Substitutions in a minibinder against a DUF6894 domain-containing protein

The target is a DUF6894 domain-containing protein from Pseudomonadota.

Target sequence: MPRYFFHTQIGEDVISDPTGIELRDPDAAWEAARETIRAALRHPQDQARLMTACLVVADADGEVVLEFPFSEAVALPADGTPTRH

Starting minibinder: MKLSKEEMYEISYNAFIIMAEEIMEKYNLSEEEKKELLEKYLEKIAKLVDSYVKSYEKKKVKSSEDLLLAISINIGILLPALAEEIEERKEKQ

Here is the predicted structure of the unmutated complex.
Amino acid sequence: MPRYFFHTQIGEDVISDPTGIELRDPDAAWEAARETIRAALRHPQDQARLMTACLVVADADGEVVLEFPFSEAVALPADGTPTRH
Amino acid sequence: MKLSKEEMYEISYNAFIIMAEEIMEKYNLSEEEKKELLEKYLEKIAKLVDSYVKSYEKKKVKSSEDLLLAISINIGILLPALAEEIEERKEKQ
């Protein structure tokens, strides 16, 4: 299974994921990022700080596969879900 | 604003255990399976906390609040991964 690294940028602080986690595919990585961002935004005390934050997902080769600004999660509640397949 | 290493572990472990138990309760897991999964994922959390504490001590991260947020965000990644592993195991039963 591919390994994905979930780095967090908050303002000038860059907090790197040291180990990553194995997930089936990039869609699984996207779902995990979406869920954790929404959970973090449920805490009103964190929202102002998180509006400048971004979750950057990289693969084992260091290639960025997803950049997810927390501000975009506020704008994409249900519409971020893949439609019919 | 300094966080002890022990405080970082305690906060991270307790937060993960509570949410992981809620997830596992939705599945009919044996006590042995629950223990195995918790031990596996708590080890991942320990490695995460160790790395973040080192980064803070080396002043690579300036804000302990940003560090706690990053830990919380990564715990949230591990929870869907736990659910995925449980579902994968049930498909093989």
């Amino acid at each position: 299974m591919p390994r994905y690294f979930f780095h967090t940028q908050i303002g000038e602080d860059v907090i790197s994921d040291p180990t990553g986690i194995e997930l089936r595919d990039p869609d699984a990585a996207w779902e995990a990022a979406r869920e954790t961002i929404r959970a973090a935004l449920r805490h009103p005390q964190d929202q102002a700080r998180l509006m400048t934050a971004c979750l950057v997902v990289a693969d084992a080769d260091g290639e960025v596969v997803l950049e997810f600004p927390f501000s975009e999660a506020v704008a994409l509640p249900a519409d971020g879900t893949p439609t019919r397949h | 604003m300094k966080l002890s290493k022990e405080e970082m572990y305690e906060i991270s472990y307790n937060a993960f255990i509570i949410m992981a138990e809620e997830i596992m309760e939705k599945y009919n897991l044996s006590e042995e399976e629950k223990k195995e999964l918790l031990e596996k994922y708590l080890e991942k959390i320990a490695k995460l906390v160790d790395s973040y504490v080192k980064s803070y001590e080396k002043k690579k991260v300036k804000s302990s609040e940003d560090l706690l947020l990053a830990i919380s965000i990564n715990i949230g990644i591990l929870l869907p991964a736990l659910a995925e592993e449980i579902e994968e195991r049930k498909e093989k039963q």

All structures and outcomes here are a model's predictions, untested by experiment.

The first mutant makes S51->W and Y52->L in the binder's second helix, and the model finds it less likely to bind than the starting design, which remains the baseline. W51 keeps serine's contact with target P18 and adds S16, while L52 rests on target I15 as tyrosine did. Elsewhere, binder I73 loses its backbone hydrogen bond to target T36. The bulky tryptophan may shift the binder, but neither substitution is tested alone.

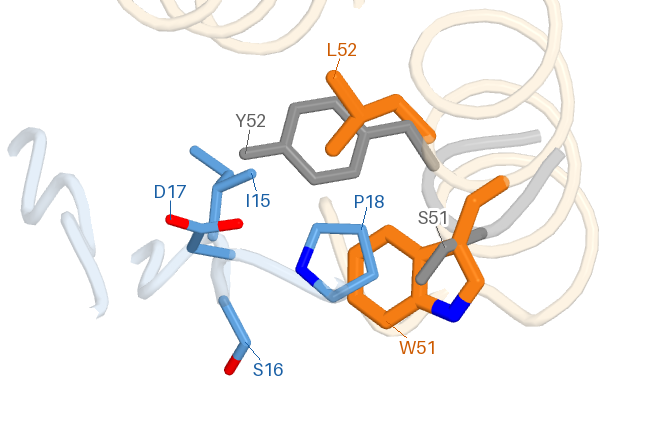
S51->W and Y52->L beside target I15, S16 and P18, with old side chains gray, new ones orange and target residues blue. Only one of the repeated predictions is pictured each time, with dashes for its possible hydrogen bonds; some don't hold up in repeat predictions, and the text doesn't count them.

With I73->M and E84->A, both in the third helix, the binder is far less likely to bind, by the model. In the baseline, I73 lies against target F70 and E84 forms a salt bridge with target R24. The mutant cannot be placed reliably on the target, so it is unclear whether the more flexible methionine or the missing charge matters more.

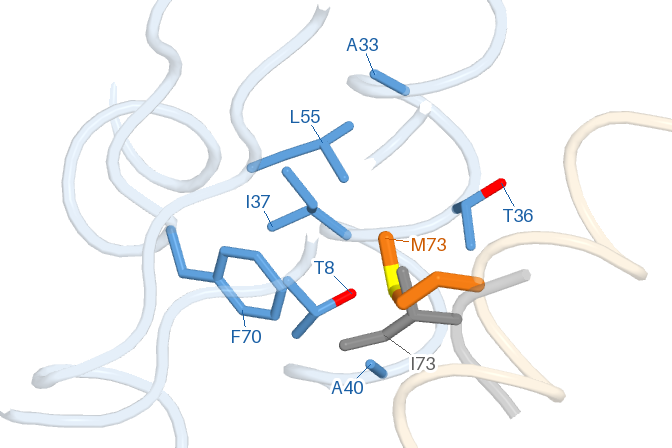
I73->M among target T36, L55 and F70.

Pairing S63->A with D66->M also makes predicted binding much less likely. Loop residue S63 normally hydrogen bonds through its backbone to target D13, and D66, in the third helix, sits by target I10 and D13 while pairing with R49. The model settles on no dependable arrangement for this mutant. Methionine may be too nonpolar for these charged neighbors, though the loop substitution could contribute.

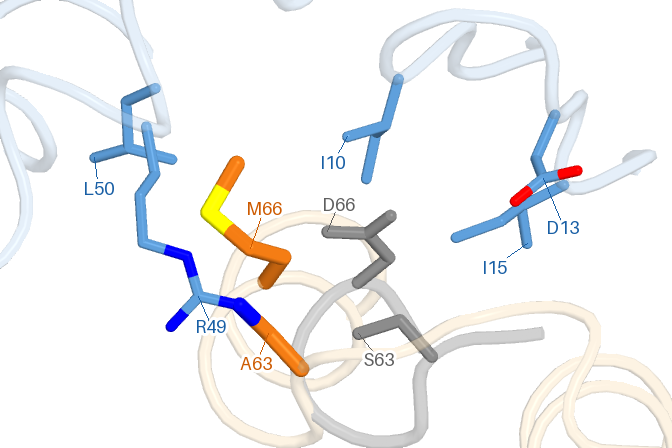
S63->A and D66->M near target I10, D13 and R49.

I77->V alone, in the third helix, leaves the binder less likely to bind in the model. Isoleucine fills a largely hydrophobic patch at target F6, A32 and T36. The shorter valine keeps F6 and T36 but trades A32 for I21, and binder K44 loses touch with I21. The fit may be looser, although the contacts give no clear cause.

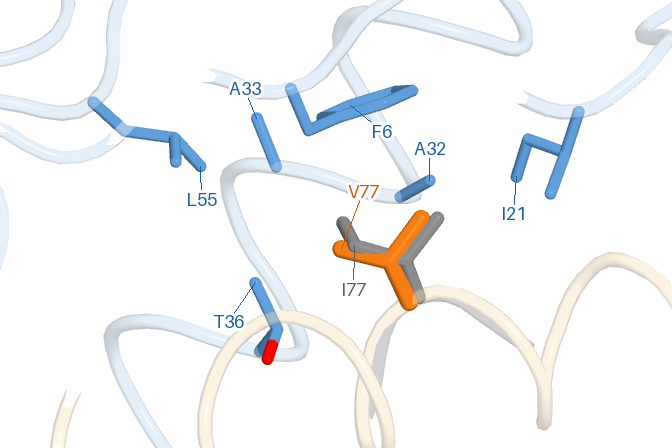
I77->V against target F6, I21, A32 and T36.

The model rates E84->H less likely to bind as well. Histidine touches target M1 and R24, but being mostly neutral, it cannot keep glutamate's salt bridge with that arginine. Binder E88 pairs with R24 instead, apparently without making up the loss.

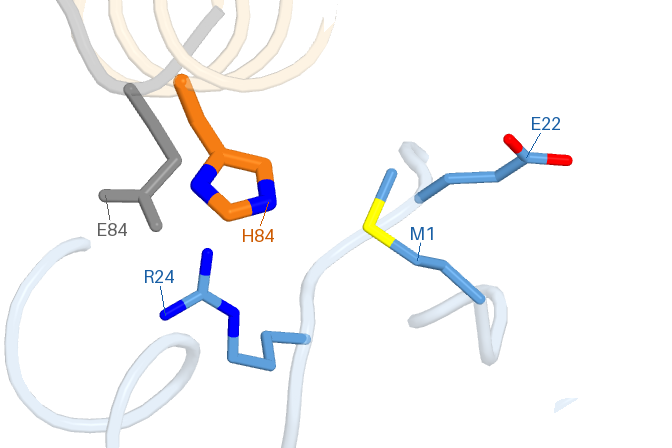
E84->H beside target M1 and R24.

Combining D66->N with I77->V gives a mutant that is more likely to bind, by the model, and it becomes the baseline. Aspartate paired with target R49 but held a negative charge close to target D13. Neutral asparagine hydrogen bonds to both, and to the backbone of target I10. V77 makes the same contacts as when it was unfavorable alone, so the gain points to N66, probably because it relieves repulsion while keeping polar partners.

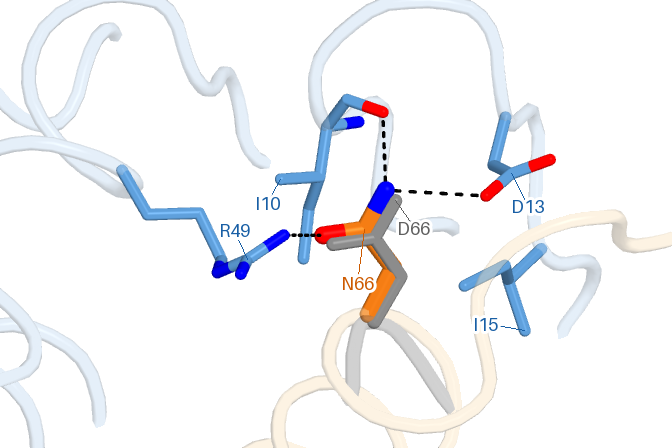
D66->N among target I10, D13 and R49.

K44->Q and Y52->V, both in the second helix, together make the binder more likely to bind in the model, and both are carried forward. In the outgoing baseline, K44 lies near the like charge of target R3. Glutamine removes that charge, touches target T19 and hydrogen bonds to the backbone of G20. V52 keeps target I15 but gives up tyrosine's contacts with S16 and P18. Charge relief is a plausible explanation, though the two effects cannot be separated.

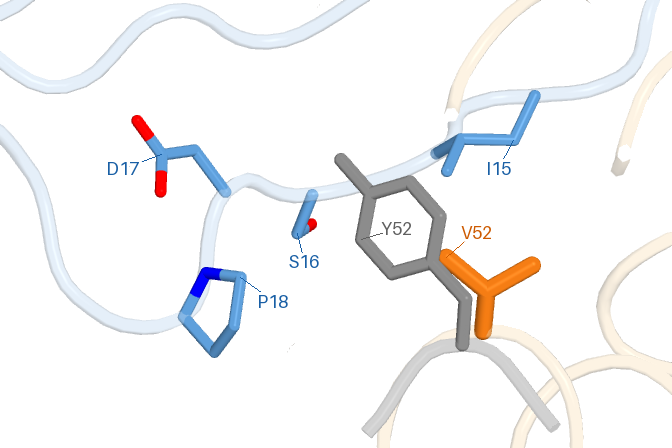
Y52->V near target I15, S16 and P18.

After N74->K in the third helix, the binder is predicted to be far less likely to bind. Asparagine only grazes target F6, T8 and D17, whereas lysine forms a salt bridge with D17 and a hydrogen bond to the backbone of G20. However, binder Q44 loses its own bond to G20, A70 leaves target T8, and the backbone bonding to target T36 moves along the helix. Accommodating the long side chain seems to cost more than the salt bridge returns.

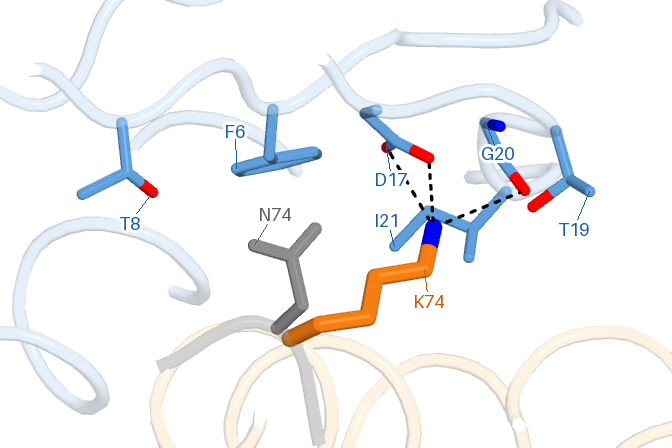
N74->K near target F6, T8, D17 and G20.

N66->S yields a mutant much less likely to bind, by the model, with no trustworthy placement on the target. The baseline asparagine touches target I10 and hydrogen bonds to D13 and R49. Serine is also neutral and polar, but probably too short to link them. Removing the original negative charge therefore seems insufficient without the amide's reach.

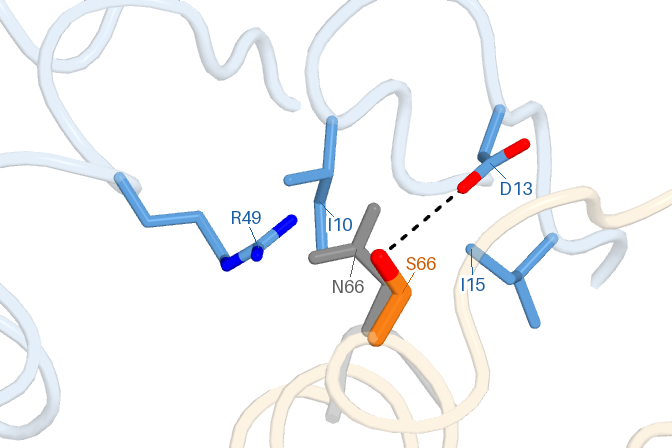
N66->S beside target I10, D13 and R49.

When N74->K is accompanied by A81->G, the model puts the mutant as less likely to bind than the baseline. K74 again engages target D17 and G20, now with T19 too, and binder Q44 again loses G20. Further along the third helix, alanine rested on target I21, which glycine only skims. The setback is smaller than with K74 alone, suggesting that glycine offsets part of it.

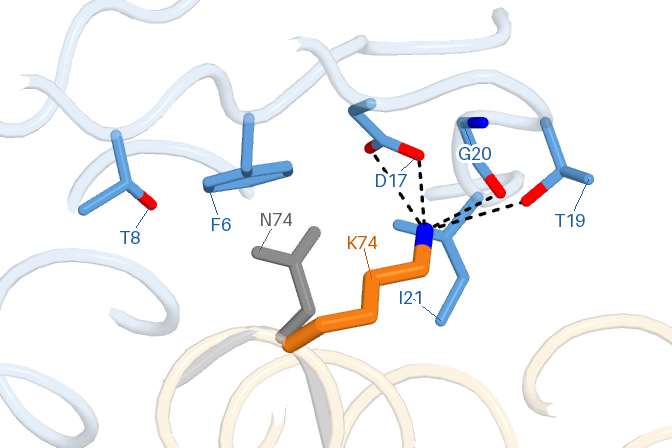
N74->K near target D17, T19 and G20.

Introducing E84->Y and E88->W makes the binder less likely to bind, according to the model. Tyrosine lies against target L23 and A28 but forfeits glutamate's salt bridge and hydrogen bond with R24. Tryptophan merely keeps the contact with target M1. The result fits the earlier sign that position 84 prefers an acid, although W88 may share responsibility.

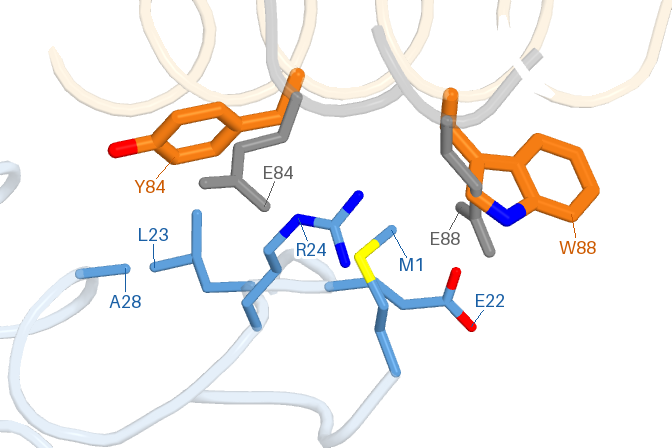
E84->Y and E88->W beside target M1, L23, R24 and A28.

The mutant carrying V52->F and G76->L is more likely to bind in the model and takes over as the baseline. Valine reached only target I15, while the phenylalanine ring also covers S16 and P18. In the third helix, glycine hardly met target T36, and leucine now extends to A39 and A40. Both plausibly bury more nonpolar surface, and leucine also suits a helix better, but neither can be credited separately.

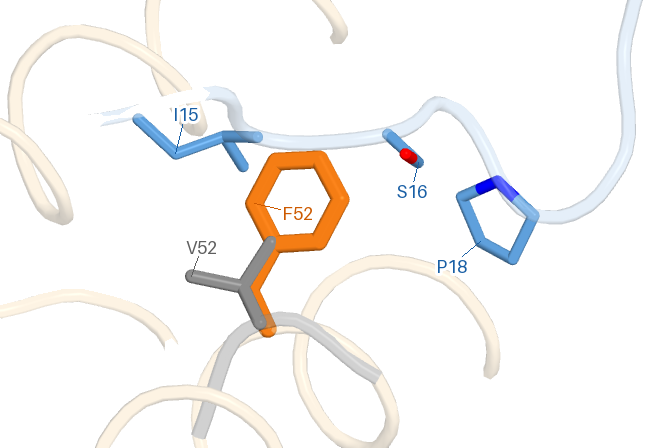
V52->F against target I15, S16 and P18.

With P80->I and E91->K, both in the third helix, predicted binding becomes less likely. Isoleucine extends proline's contact with target A32 to E35 and T36. Lysine loses glutamate's salt bridge with target R24 and finds no lasting partner, and binder Q44 lets go of target T19 and G20. Either the charge reversal or the loss of proline could be responsible.

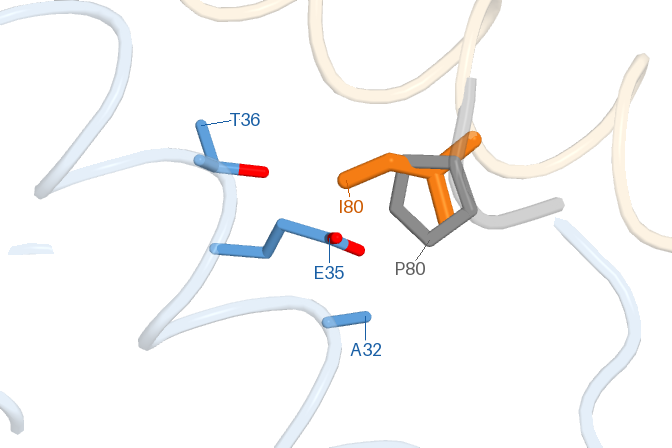
P80->I beside target A32, E35 and T36.

On its own, P80->Q is also less likely to bind, by the model. Proline sits against target A32, whereas glutamine only brushes A32, E35 and T36, and binder Q44 again loses its contacts. Since both replacements appear in poorer mutants, proline may supply a compact fit or a useful bend in the helix.

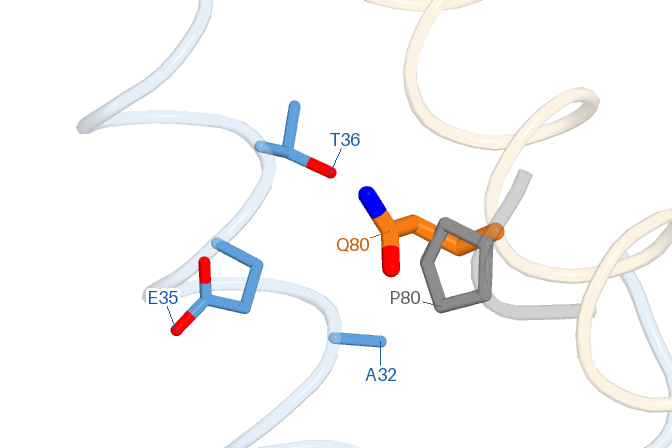
P80->Q near target A32, E35 and T36.

The model judges L69->V with V77->F less likely to bind. In the third helix, V69 retains target I10, R49 and L50 but no longer reaches D46. F77 adds target A32, A33 and L55 to valine's contacts, while binder A70 comes away from target T8. The ring may wedge the helix outward, or valine may underfill its site; broader contact at 77 does not rescue the pair.

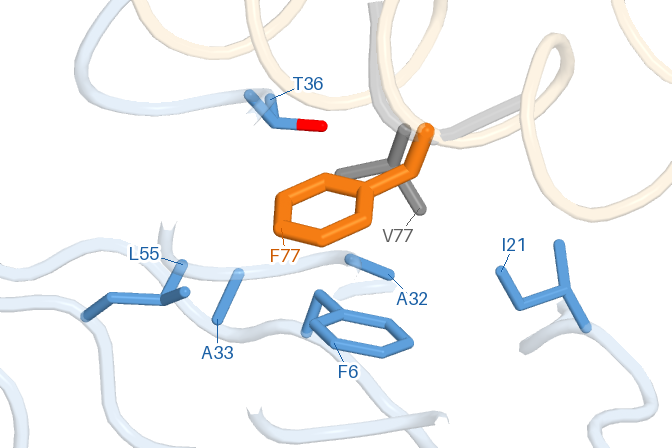
V77->F among target F6, I21, A32, A33, T36 and L55.

A81->S leaves the binder about as likely to bind in the model, and the baseline keeps alanine. Serine rests on target I21 just as alanine does, and its hydroxyl gains no hydrogen bond to the target.

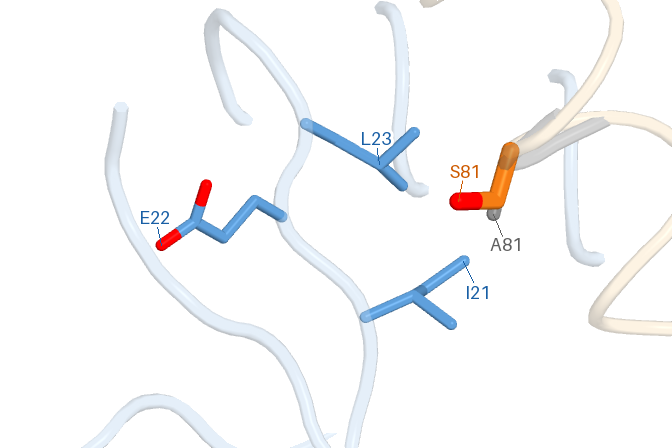
A81->S beside target I21, E22 and L23.

A81->G by itself makes the binder more likely to bind, by the model, and is kept. Glycine gives up alanine's contact with target I21 and only skirts I21, E22 and L23, while binder Q44 loses T19 and G20. These contacts do not explain the gain. Removing the side chain may let the helix settle against the target loop, consistent with glycine softening the effect of K74.

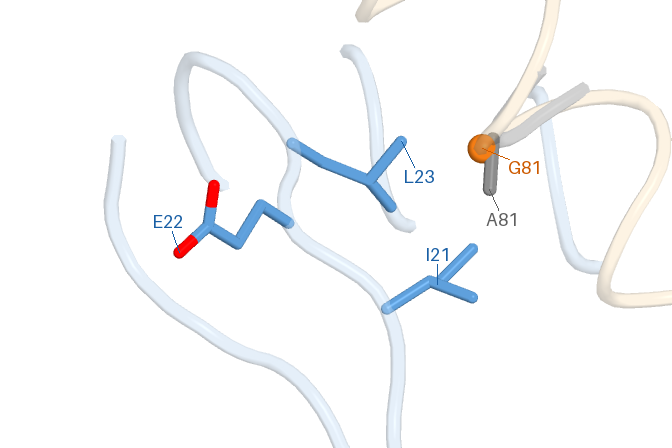
A81->G beside target I21, E22 and L23.

This mutant is the best design overall. It differs from the start by K44->Q, Y52->F, D66->N, G76->L, I77->V and A81->G, and the model finds it far more likely to bind, with a confidently predicted interface.

Final sequence: MKLSKEEMYEISYNAFIIMAEEIMEKYNLSEEEKKELLEKYLEQIAKLVDSFVKSYEKKKVKSSENLLLAISINILVLLPGLAEEIEERKEKQ

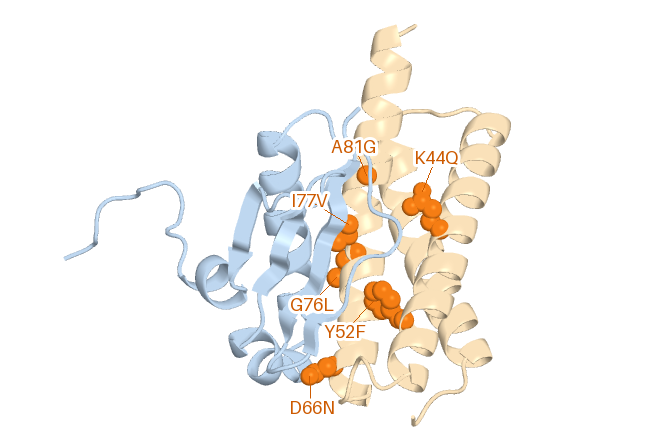
The whole final complex, with the target pale blue, the binder pale orange and side chains that differ from the start as orange spheres.

The predictions favor a binder whose third helix presents mostly nonpolar side chains of moderate size: L69 at target I10 and L50, A70 at T8 and I15, I73 at F70, L76 at A39 and A40, V77 at F6, I21 and T36, and P80 at A32. Valine at 77 is tolerated, with no evidence that it improves on isoleucine. From the second helix, L48, S51 and F52 cover target P18, with F52 also reaching I15, though the support for F52 and L76 is shared.

The clearest polar preference is asparagine at binder 66, neutral and long enough to link target D13 and R49, next to the backbone bonds from binder K62 and S63 to D13. Target R24 appears to want acidic partners, supplied by binder E84 and, less certainly, E91. Glycine is favored at binder 81. Neutral glutamine at 44 may help, although its contacts are absent from the best design.

The predictions argue against lysine at binder 74, aspartate or serine at 66, and replacing P80 or E84. Large aromatics at 51, 77 and 88 appear only in poorer double mutants and deserve caution. Added contacts at one position often come with losses elsewhere, so each substitution is best judged across the whole modelled interface.